# A minibinder against a Pirellulaceae carboxypeptidase regulatory-like domain

A methionine offers its flexible, nonpolar side chain from a strand of the target, a carboxypeptidase regulatory-like domain-containing protein from Pirellulaceae. Small residues and polar loops make up much of the surrounding site. All structures and binding effects described here are computed, and none is measured.

Target sequence: MTQKTYTSKRSAFLFSAIACLSTFSLGCSDAPSVGTVEGTVSLNGKPYDDAAVMFLDSTTGQAAGTDIGDGGQFALKDPIPTGTYNVYLAPRTVPMEEGSPEAVKIDESVPEKYWNETTTDIQAVVSEGENSVTIELMKS

Starting binder, 80 residues: MERRIRRYMEIVDAFPPEDVEAAKEQIRRERERIREGLRAKGLGEEEALRRFRGHLRALASLYEDEYPVFRELFRRLLAQ

In silico complex, binder last:
């Protein structure tokens, strides 16, 4: 009886020590926590590139955006603060060298809820380091 | 919130480069779309302005490389 109890307590202690080591110290940094963001955008399972992708943390007002490139690929130009971001769309930019840009309309093939940070249901969590985000737009 | 957001409209309208009027019009349309969504959500003024300013930061991030002249525009907008 006593050896079984002793062995059980020793095993539980070892698991606790391992868990503590894996989570220690990262919260003590004074440096700002930022993450890089890259990823893909799809519409109904197909690569989508006829927009810009926008990220906004509604609690802090931190935000960034970039045009979606070929194959639905995007990367934010700069790291952004860690947090939870609403993900929405804006019309793509037009290169300035092509003369006066024409007015760019939203793509009506994409549900309207995705074109506003207040109506989108897509979120991305940005952690410190590198973040890869998969954005799946669904036509309904 | 409406009077404070009107100040942002005035800054875009008064920004001088005529050769970027189509891009300024796109910024106006995006701002109006976002303003309507914030108003419909019934947010308090400070939260609505924080999220509106967040959208302006996202637009700045999007536009400033293609339209470097807009760096000054967004600096003025975000100084409000």
């Amino acid at each position: 009886m006593t050896q079984k109890t002793y062995t059980s307590k020793r095993s539980a202690f070892l698991f606790s020590a391992i868990a503590c080591l894996s989570t220690f110290s990262l919260g003590c940094s004074d440096a700002p926590s930022v993450g890089t963001v890259e990823g893909t955008v799809s519409l109904n399972g197909k690569p989508y590139d006829d927009a810009a992708v926008m990220f906004l943390d509604s609690t802090t007002g931190q935000a960034a955006g970039t045009d979606i490139g070929d194959g639905g690929q995007f990367a934010l130009k700069d790291p952004i603060p860690t947090g939870t971001y609403n993900v929405y769309l804006a019309p793509r930019t037009v290169p300035m060298e092509e003369g006066s840009p024409e007015a760019v309309k939203i793509d009506e093939s994409v549900p309207e809820k995705y074109w506003n940070e207040t109506t989108t249901d897509i979120q991305a969590v940005v952690s410190e380091g590198e973040n890869s985000v998969t954005i799946e737009l669904m036509k309904s | 919130m409406e009077r404070r957001i009107r100040r942002y409209m005035e800054i875009v309208d008064a920004f001088p480069p005529e050769d970027v009027e189509a891009a300024k019009e796109q910024i106006r349309r995006e701002r109006e779309r976002i303003r309507e969504g914030l108003r419909a959500k019934g947010l308090g003024e400070e939260e609505a302005l924080r999220r509106f300013r967040g959208h302006l930061r996202a637009l700045a991030s999007l536009y400033e490389d293609e339209y470097p002249v807009f760096r000054e525009l967004f600096r003025r907008l975000l100084a409000q």

The binder's helix 3 lies across that methionine, target M54, and the neighbouring strands, while helix 2 reaches target W115, N116 and T118. Each round makes substitutions in the parent sequence, the best design up to that point.

## Round 1: H55→N

H55→N seems to diminish predicted affinity. In helix 3, the binder's histidine rests against target Y88 and hydrogen-bonds to it. The smaller asparagine keeps that bond and adds one to target E117, but gives up the ring contact. Binder R33 and I34 also lose hold of target W115 and N116, which may outweigh the new bond. The parent sequence stays.

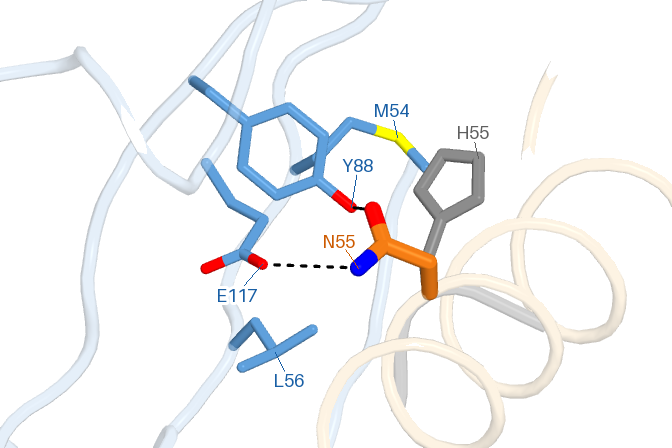
H55→N near target M54, L56, Y88 and E117, with the old side chain gray, the new one orange and target residues blue. The close-ups each come from a single predicted structure, whose polar contacts are dashed; the text follows the consensus of the predictions, so the two can differ.

## Round 2: P17→A + G37→A + H55→N

Against the parent sequence, this variant loses on predicted affinity. Binder N55 again bonds to target Y88 and now leans on target L56. Loop position 17 stays off the interface, and A37 in helix 2 loses the glycine's faint contact with target N116 and T118. Helix 2 trades contacts: binder R33 and K41 gain bonds to the target backbone, while I34 and L38 let go. The variant is dropped.

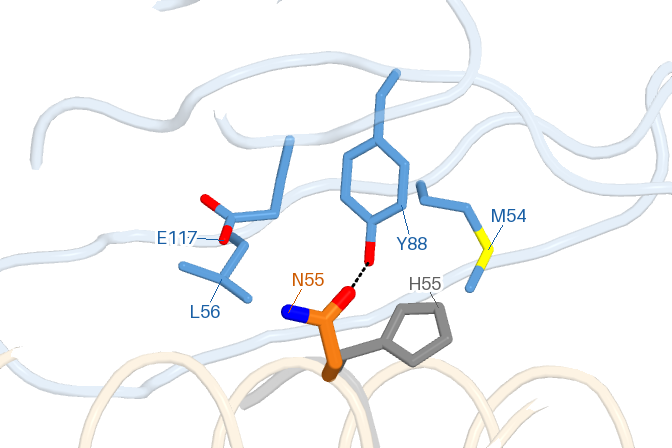
H55→N with target M54, L56, Y88 and E117.

## Round 3: D19→G + E25→A + L38→I + E66→T

Introduce these substitutions and the prediction is an improvement in binding. In helix 3, binder E66 lies against target V94 and P95, whereas the shorter threonine fits against target T93 and hydrogen-bonds to it. Binder E64 also gains a salt bridge to target K77.

Binder position 19 still only grazes target M96, position 25 makes no lasting contact, and I38 loses the leucine's contact with target T118. The threonine is a plausible contributor, but it is not tested alone. All four substitutions enter the parent sequence.

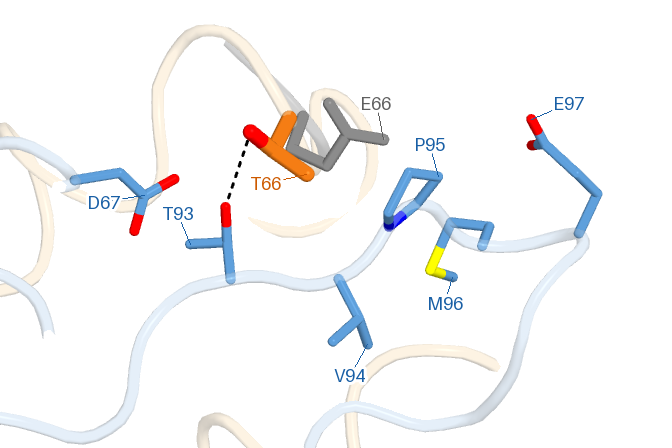
E66→T with target D67, T93, V94, P95, M96 and E97.

## Round 4: I5→F + A14→P + P17→A + Q26→H

This variant is predicted to bind the target far more loosely. Of the altered residues, only H26 in helix 2 reaches the target, at V104. Binder T66 loses its bond to target T93, and the salt bridge from binder E64 to target K77 breaks. Proline lacks the backbone NH that a helix uses, so P14 may disturb helix 1 and act indirectly. None of these changes is kept.

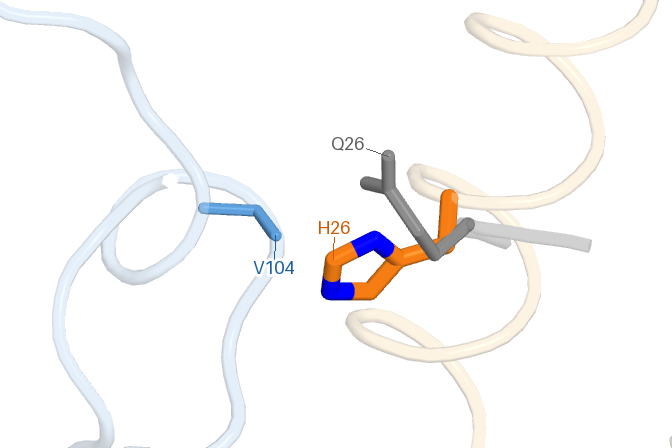
Q26→H beside target V104.

## Round 5: G44→S

The G44→S substitution boosts predicted affinity for the target. Neither residue makes lasting contact from this binder loop, so the contacts do not explain the gain. Serine is less flexible than glycine and might steady the connection between helices 2 and 3. S44 joins the parent sequence.

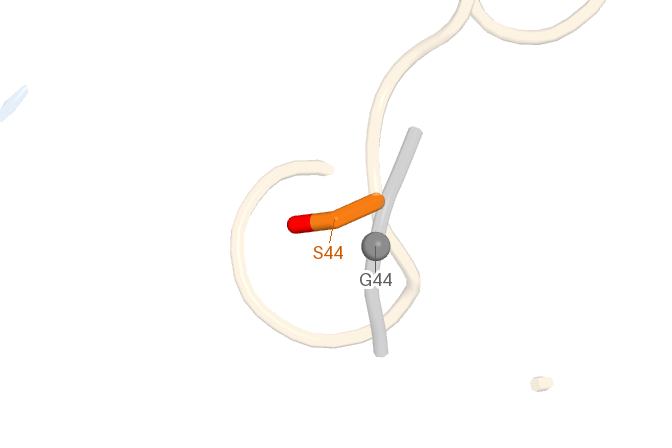
G44→S, with no target residue near enough to be drawn.

## Round 6: A22→S + L59→I + V69→I

Relative to the parent sequence, this set is predicted to be strongly detrimental to binding. Binder S22 in helix 2 only brushes target V94, G99 and V104. I59, like the leucine before it, skims target M54, and I69 in helix 4 gains contact with target M96.

Along helix 3, however, binder L62 parts from target D67, E64 from target K77, and T66 no longer fits closely against target T93. Isoleucine branches near the backbone and may shift the helix, though no single cause is isolated. The parent sequence stands.

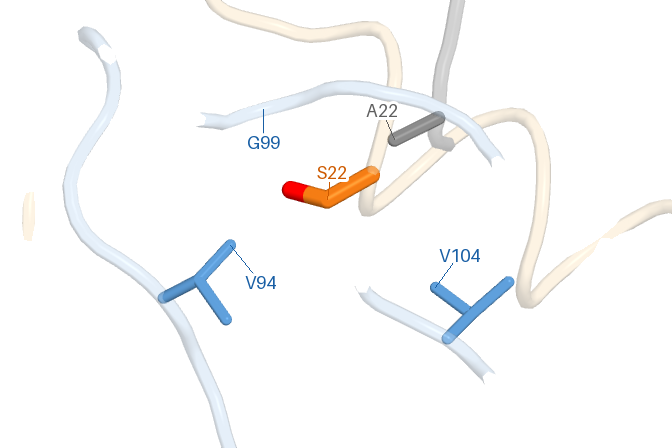
A22→S with target V94, G99 and V104.

## Round 7: K41→E + R51→Q + E64→I

These substitutions seem to diminish predicted affinity sharply. Binder K41 in helix 2 rests on target T118, and the glutamate does not. In helix 3, neutral Q51 cannot replace the arginine's salt bridge to target E117. I64 escapes the like charge of target D78 but forfeits the salt bridge to target K77. Losing these charge pairs probably contributes, and the variant is discarded.

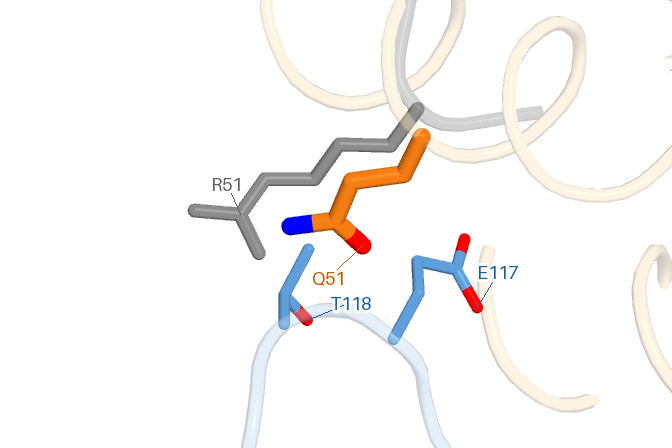
R51→Q near target E117 and T118, with the old binder laid onto the new pose.

## Round 8: A58→R + L62→S + E64→Y

Against the parent sequence, this variant loses heavily on predicted affinity. It has no reliable modelled placement, so only the old contacts offer clues. Binder A58 sits just above target M54, A63, A64, G65 and Y88, where arginine may not fit. Binder L62 covers target A52, M54, G65, T66, D67 and T93, a patch too broad for a small polar serine. Tyrosine at 64 removes the charge that pairs with target K77. Nothing is carried forward.

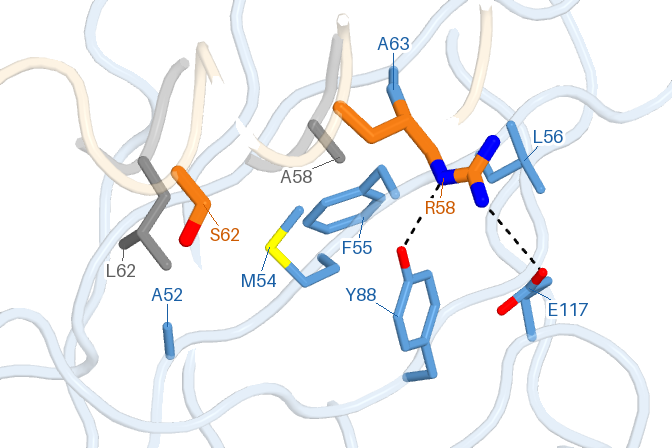
L62→S and A58→R with target A52, M54, F55, L56, A63, Y88 and E117.

## Round 9: V20→F + I38→L + S44→G + G54→A

Make these substitutions and the result is a steep decline in predicted binding. The methyl of binder A54 meets target L56 and G61, which the glycine only grazes, but binder R50 loses its close fit with target T59 and T60. The extra bulk may prop up this end of helix 3. Binder F20 merely brushes target M96, and L38 makes no lasting contact. S44→G also undoes an earlier gain, so the cause may be shared. The parent sequence is retained.

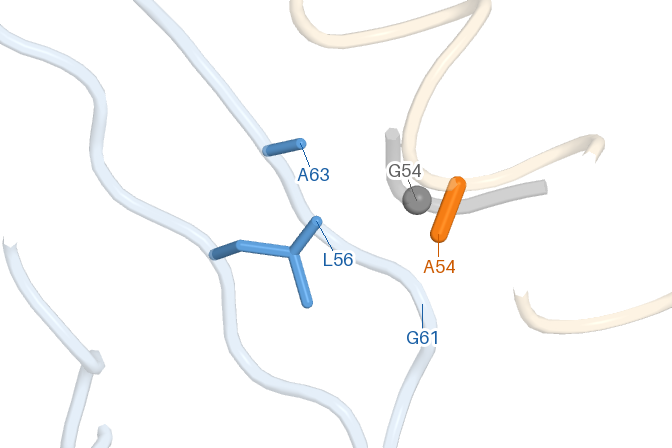
G54→A with target L56, G61 and A63.

## Round 10: P17→A + R35→E + H55→N

This variant is predicted to bind the target more tightly. In the current parent sequence, binder H55 touches target L56 and E117 and bonds to the latter. Asparagine keeps the L56 contact and bonds to target Y88 instead. Binder K41 gains a bond to the backbone of target T118, and binder R50 and A58 settle against target G61 and A64, respectively.

Neither A17 nor E35, in helix 2, makes lasting contact. Since H55→N features in the losses of rounds 1 and 2, the gain may depend on R35→E or on the changed background. All three substitutions are adopted.

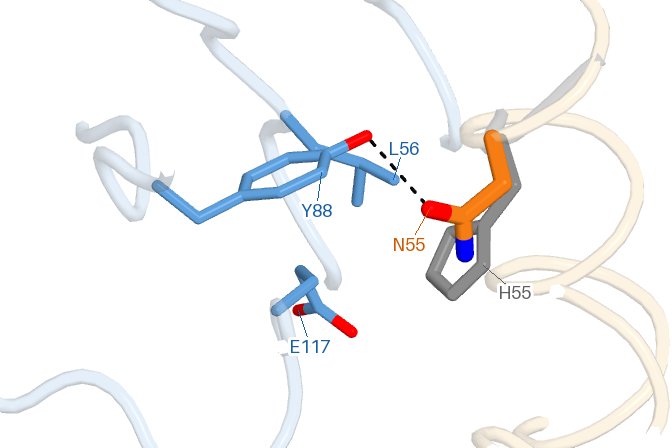
H55→N with target L56, Y88 and E117.

## Round 11: Q26→N + R50→M + R57→P + A58→V

This combination severely compromises predicted affinity, and the binder cannot be placed with confidence. In the parent sequence, R50 bonds to the backbone of target S58 and T59, and R57 to that of target G61. Methionine and proline cannot supply those bonds. Proline may also kink helix 3, and valine may crowd target A64. Binder Q26 has only a faint contact with target P91 to lose. The set is rejected.

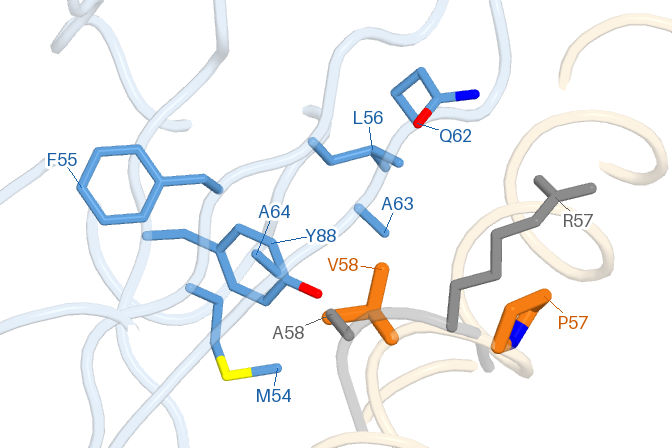
A58→V and R57→P with target M54, F55, L56, Q62, A63, A64 and Y88.

## Round 12: E36→R

Relative to the parent sequence, E36→R is predicted to be highly detrimental to binding. The glutamate in binder helix 2 only grazes target N116, and the arginine has no lasting partner. The contacts do not explain so large a loss, though the charge reversal could unsettle a helix already rich in arginine. E36 stays.

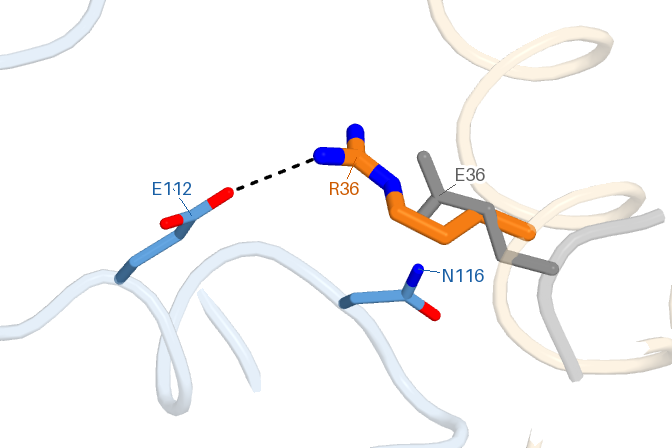
E36→R near target E112 and N116.

## Round 13: N55→F

N55→F seems to diminish predicted affinity greatly. Phenylalanine cannot make the asparagine's hydrogen bond to target Y88, only skims that ring, and loses contact with target L56. Binder R33 and K41 also lose their bonds to the backbone of target W115 and T118. Histidine and asparagine both form hydrogen bonds here, which suggests that the position needs a polar group. N55 stays.

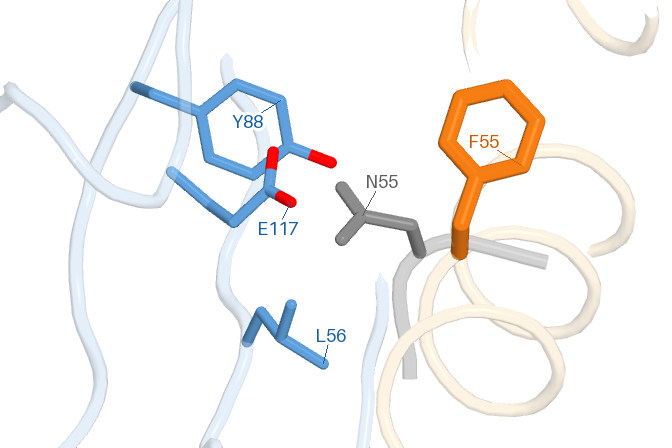
N55→F with target L56, Y88 and E117.

## Round 14: L62→M

Against the parent sequence, L62→M loses on predicted affinity. Methionine covers most of the leucine's patch but misses target D67. Binder T66 and Y67 ease away from target T93, and binder R33 loses its bond to target W115, despite new contacts from helix 2 around target P101. Leucine's branched shape may fill this surface better than a flexible chain, and it is retained.

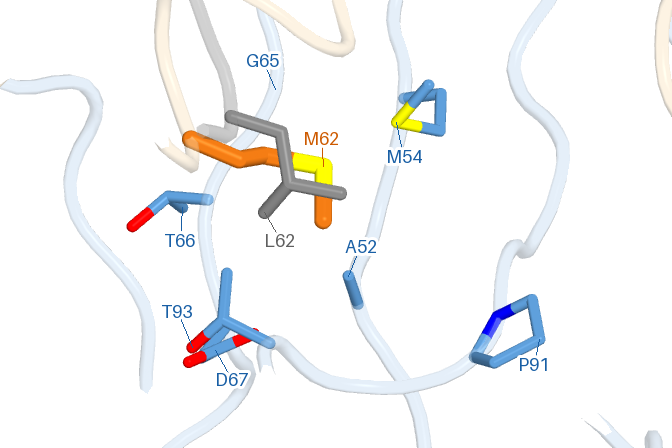
L62→M with target A52, M54, G65, T66, D67, P91 and T93.

## Round 15: L62→A

Introduce L62→A and the prediction is a decline in binding. Alanine still touches target M54, G65 and T66 and forms a backbone-to-backbone bond with G65, but cannot reach target A52, D67 or T93. Binder E64 loses its salt bridge, and binder R33 trades its bond to target W115 for a salt bridge to target E112. As with methionine, incomplete coverage of the patch is a likely cause. L62 stays.

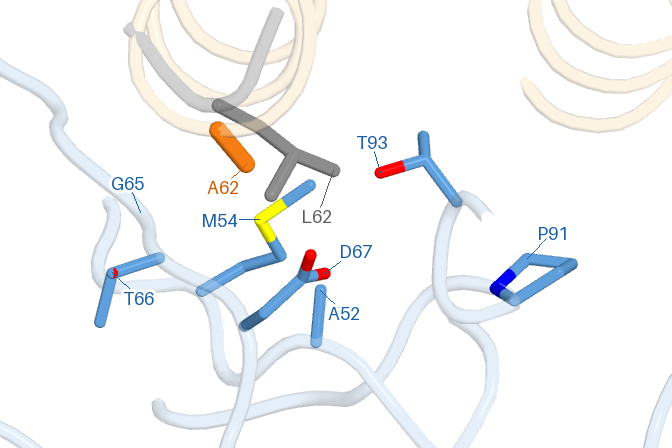
L62→A with target A52, M54, G65, T66, D67, P91 and T93.

## Round 16: A22→L + R50→L + S61→G

This variant is predicted to bind the target much more loosely. Binder L50 still touches target T60 and G61 but cannot bond to the backbone of that loop. Binder G61 lacks the serine's contact with target A64 and its bond to target G65, though its backbone bonds to target K77. Binder L22, despite its size, only skims target P101, where alanine fits closely. The lost hydrogen bonds plausibly contribute, and the parent sequence stands.

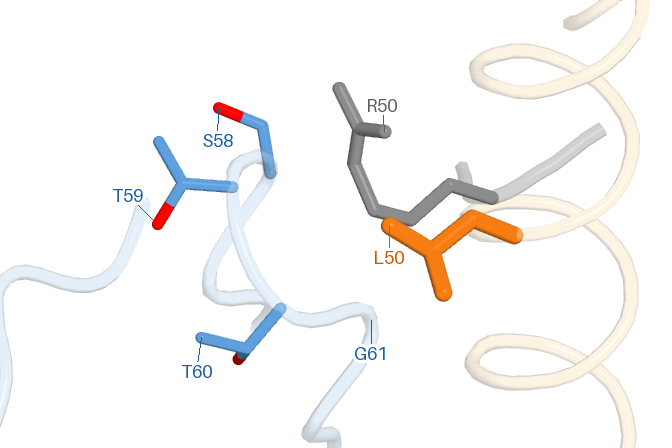
R50→L with target S58, T59, T60 and G61.

## Round 17: R50→I + L59→I + L62→Y

These substitutions badly compromise predicted affinity and leave no dependable model of the complex. Isoleucine at binder position 50 cannot make the arginine's bonds to target S58 and T59. I59 reshapes a side chain that rests on target M54, and tyrosine may be too large for the patch under binder L62. Their effects cannot be separated, and none is kept.

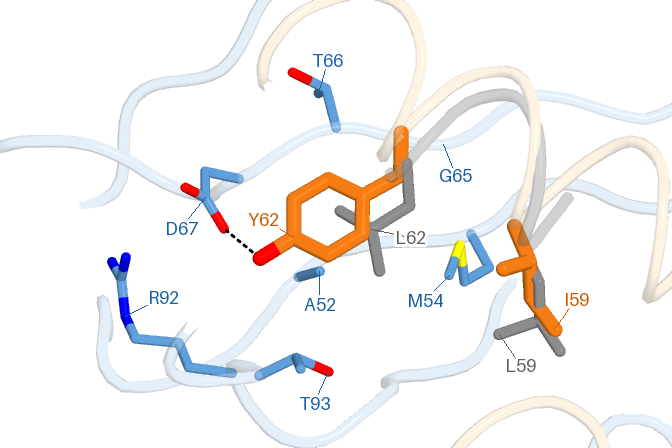
L62→Y and L59→I with target A52, M54, G65, T66, D67, R92 and T93.

## The resulting design

The best design overall comes from round 10 and carries P17→A + D19→G + E25→A + R35→E + L38→I + G44→S + H55→N + E66→T. It is predicted to bind far better than the starting binder, with a confidently modelled interface.

Final sequence: MERRIRRYMEIVDAFPAEGVEAAKAQIRRERERIEEGIRAKGLSEEEALRRFRGNLRALASLYEDTYPVFRELFRRLLAQ

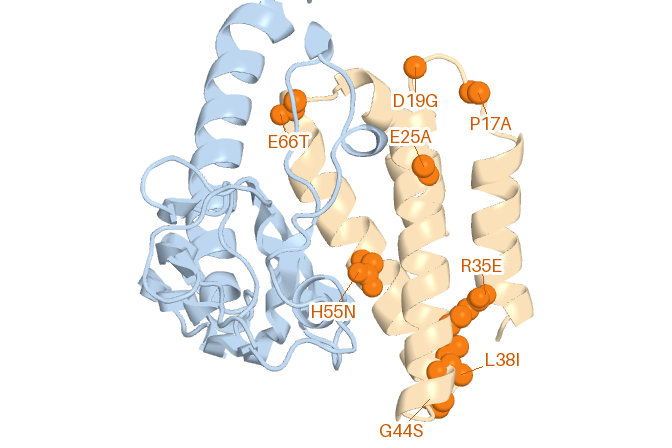
The whole final complex, with the target pale blue, the binder pale orange and side chains that differ from the start as orange spheres.

## What the target wants from a binder

The predictions favor a helix laid closely over target M54 and the adjacent strands. Leucine at binder position 62 does better than either methionine or alanine. Around it, the favored design has L59 on target M54 and small residues at 54, 58 and 61, with S61 bonding to the backbone of target G65. Position 55 appears to need a polar side chain near target Y88, with the choice of asparagine or histidine depending on context.

Polar contacts surround this centre. Binder R50 and R57 bond to the target backbone between S58 and G61, binder R51 pairs with target E117, and binder E64 and D65 pair with target K77. Binder Y63, T66 and Y67 gather around target T93. From helix 2, R33 and K41 bond to the backbone of target W115 and T118, and A22 fits against target P101. Most of these preferences rest on modelled contacts and combined substitutions, so their individual weights are uncertain. The predictions also favor serine over glycine at binder position 44, away from the interface.

The clearest changes to avoid are phenylalanine at binder position 55, arginine at 36, and a shorter or unbranched replacement for L62. Variants that make position 50 nonpolar, enlarge 54 or 58, remove salt bridges or put proline into a helix also fare poorly in the predictions, though each carries other changes too.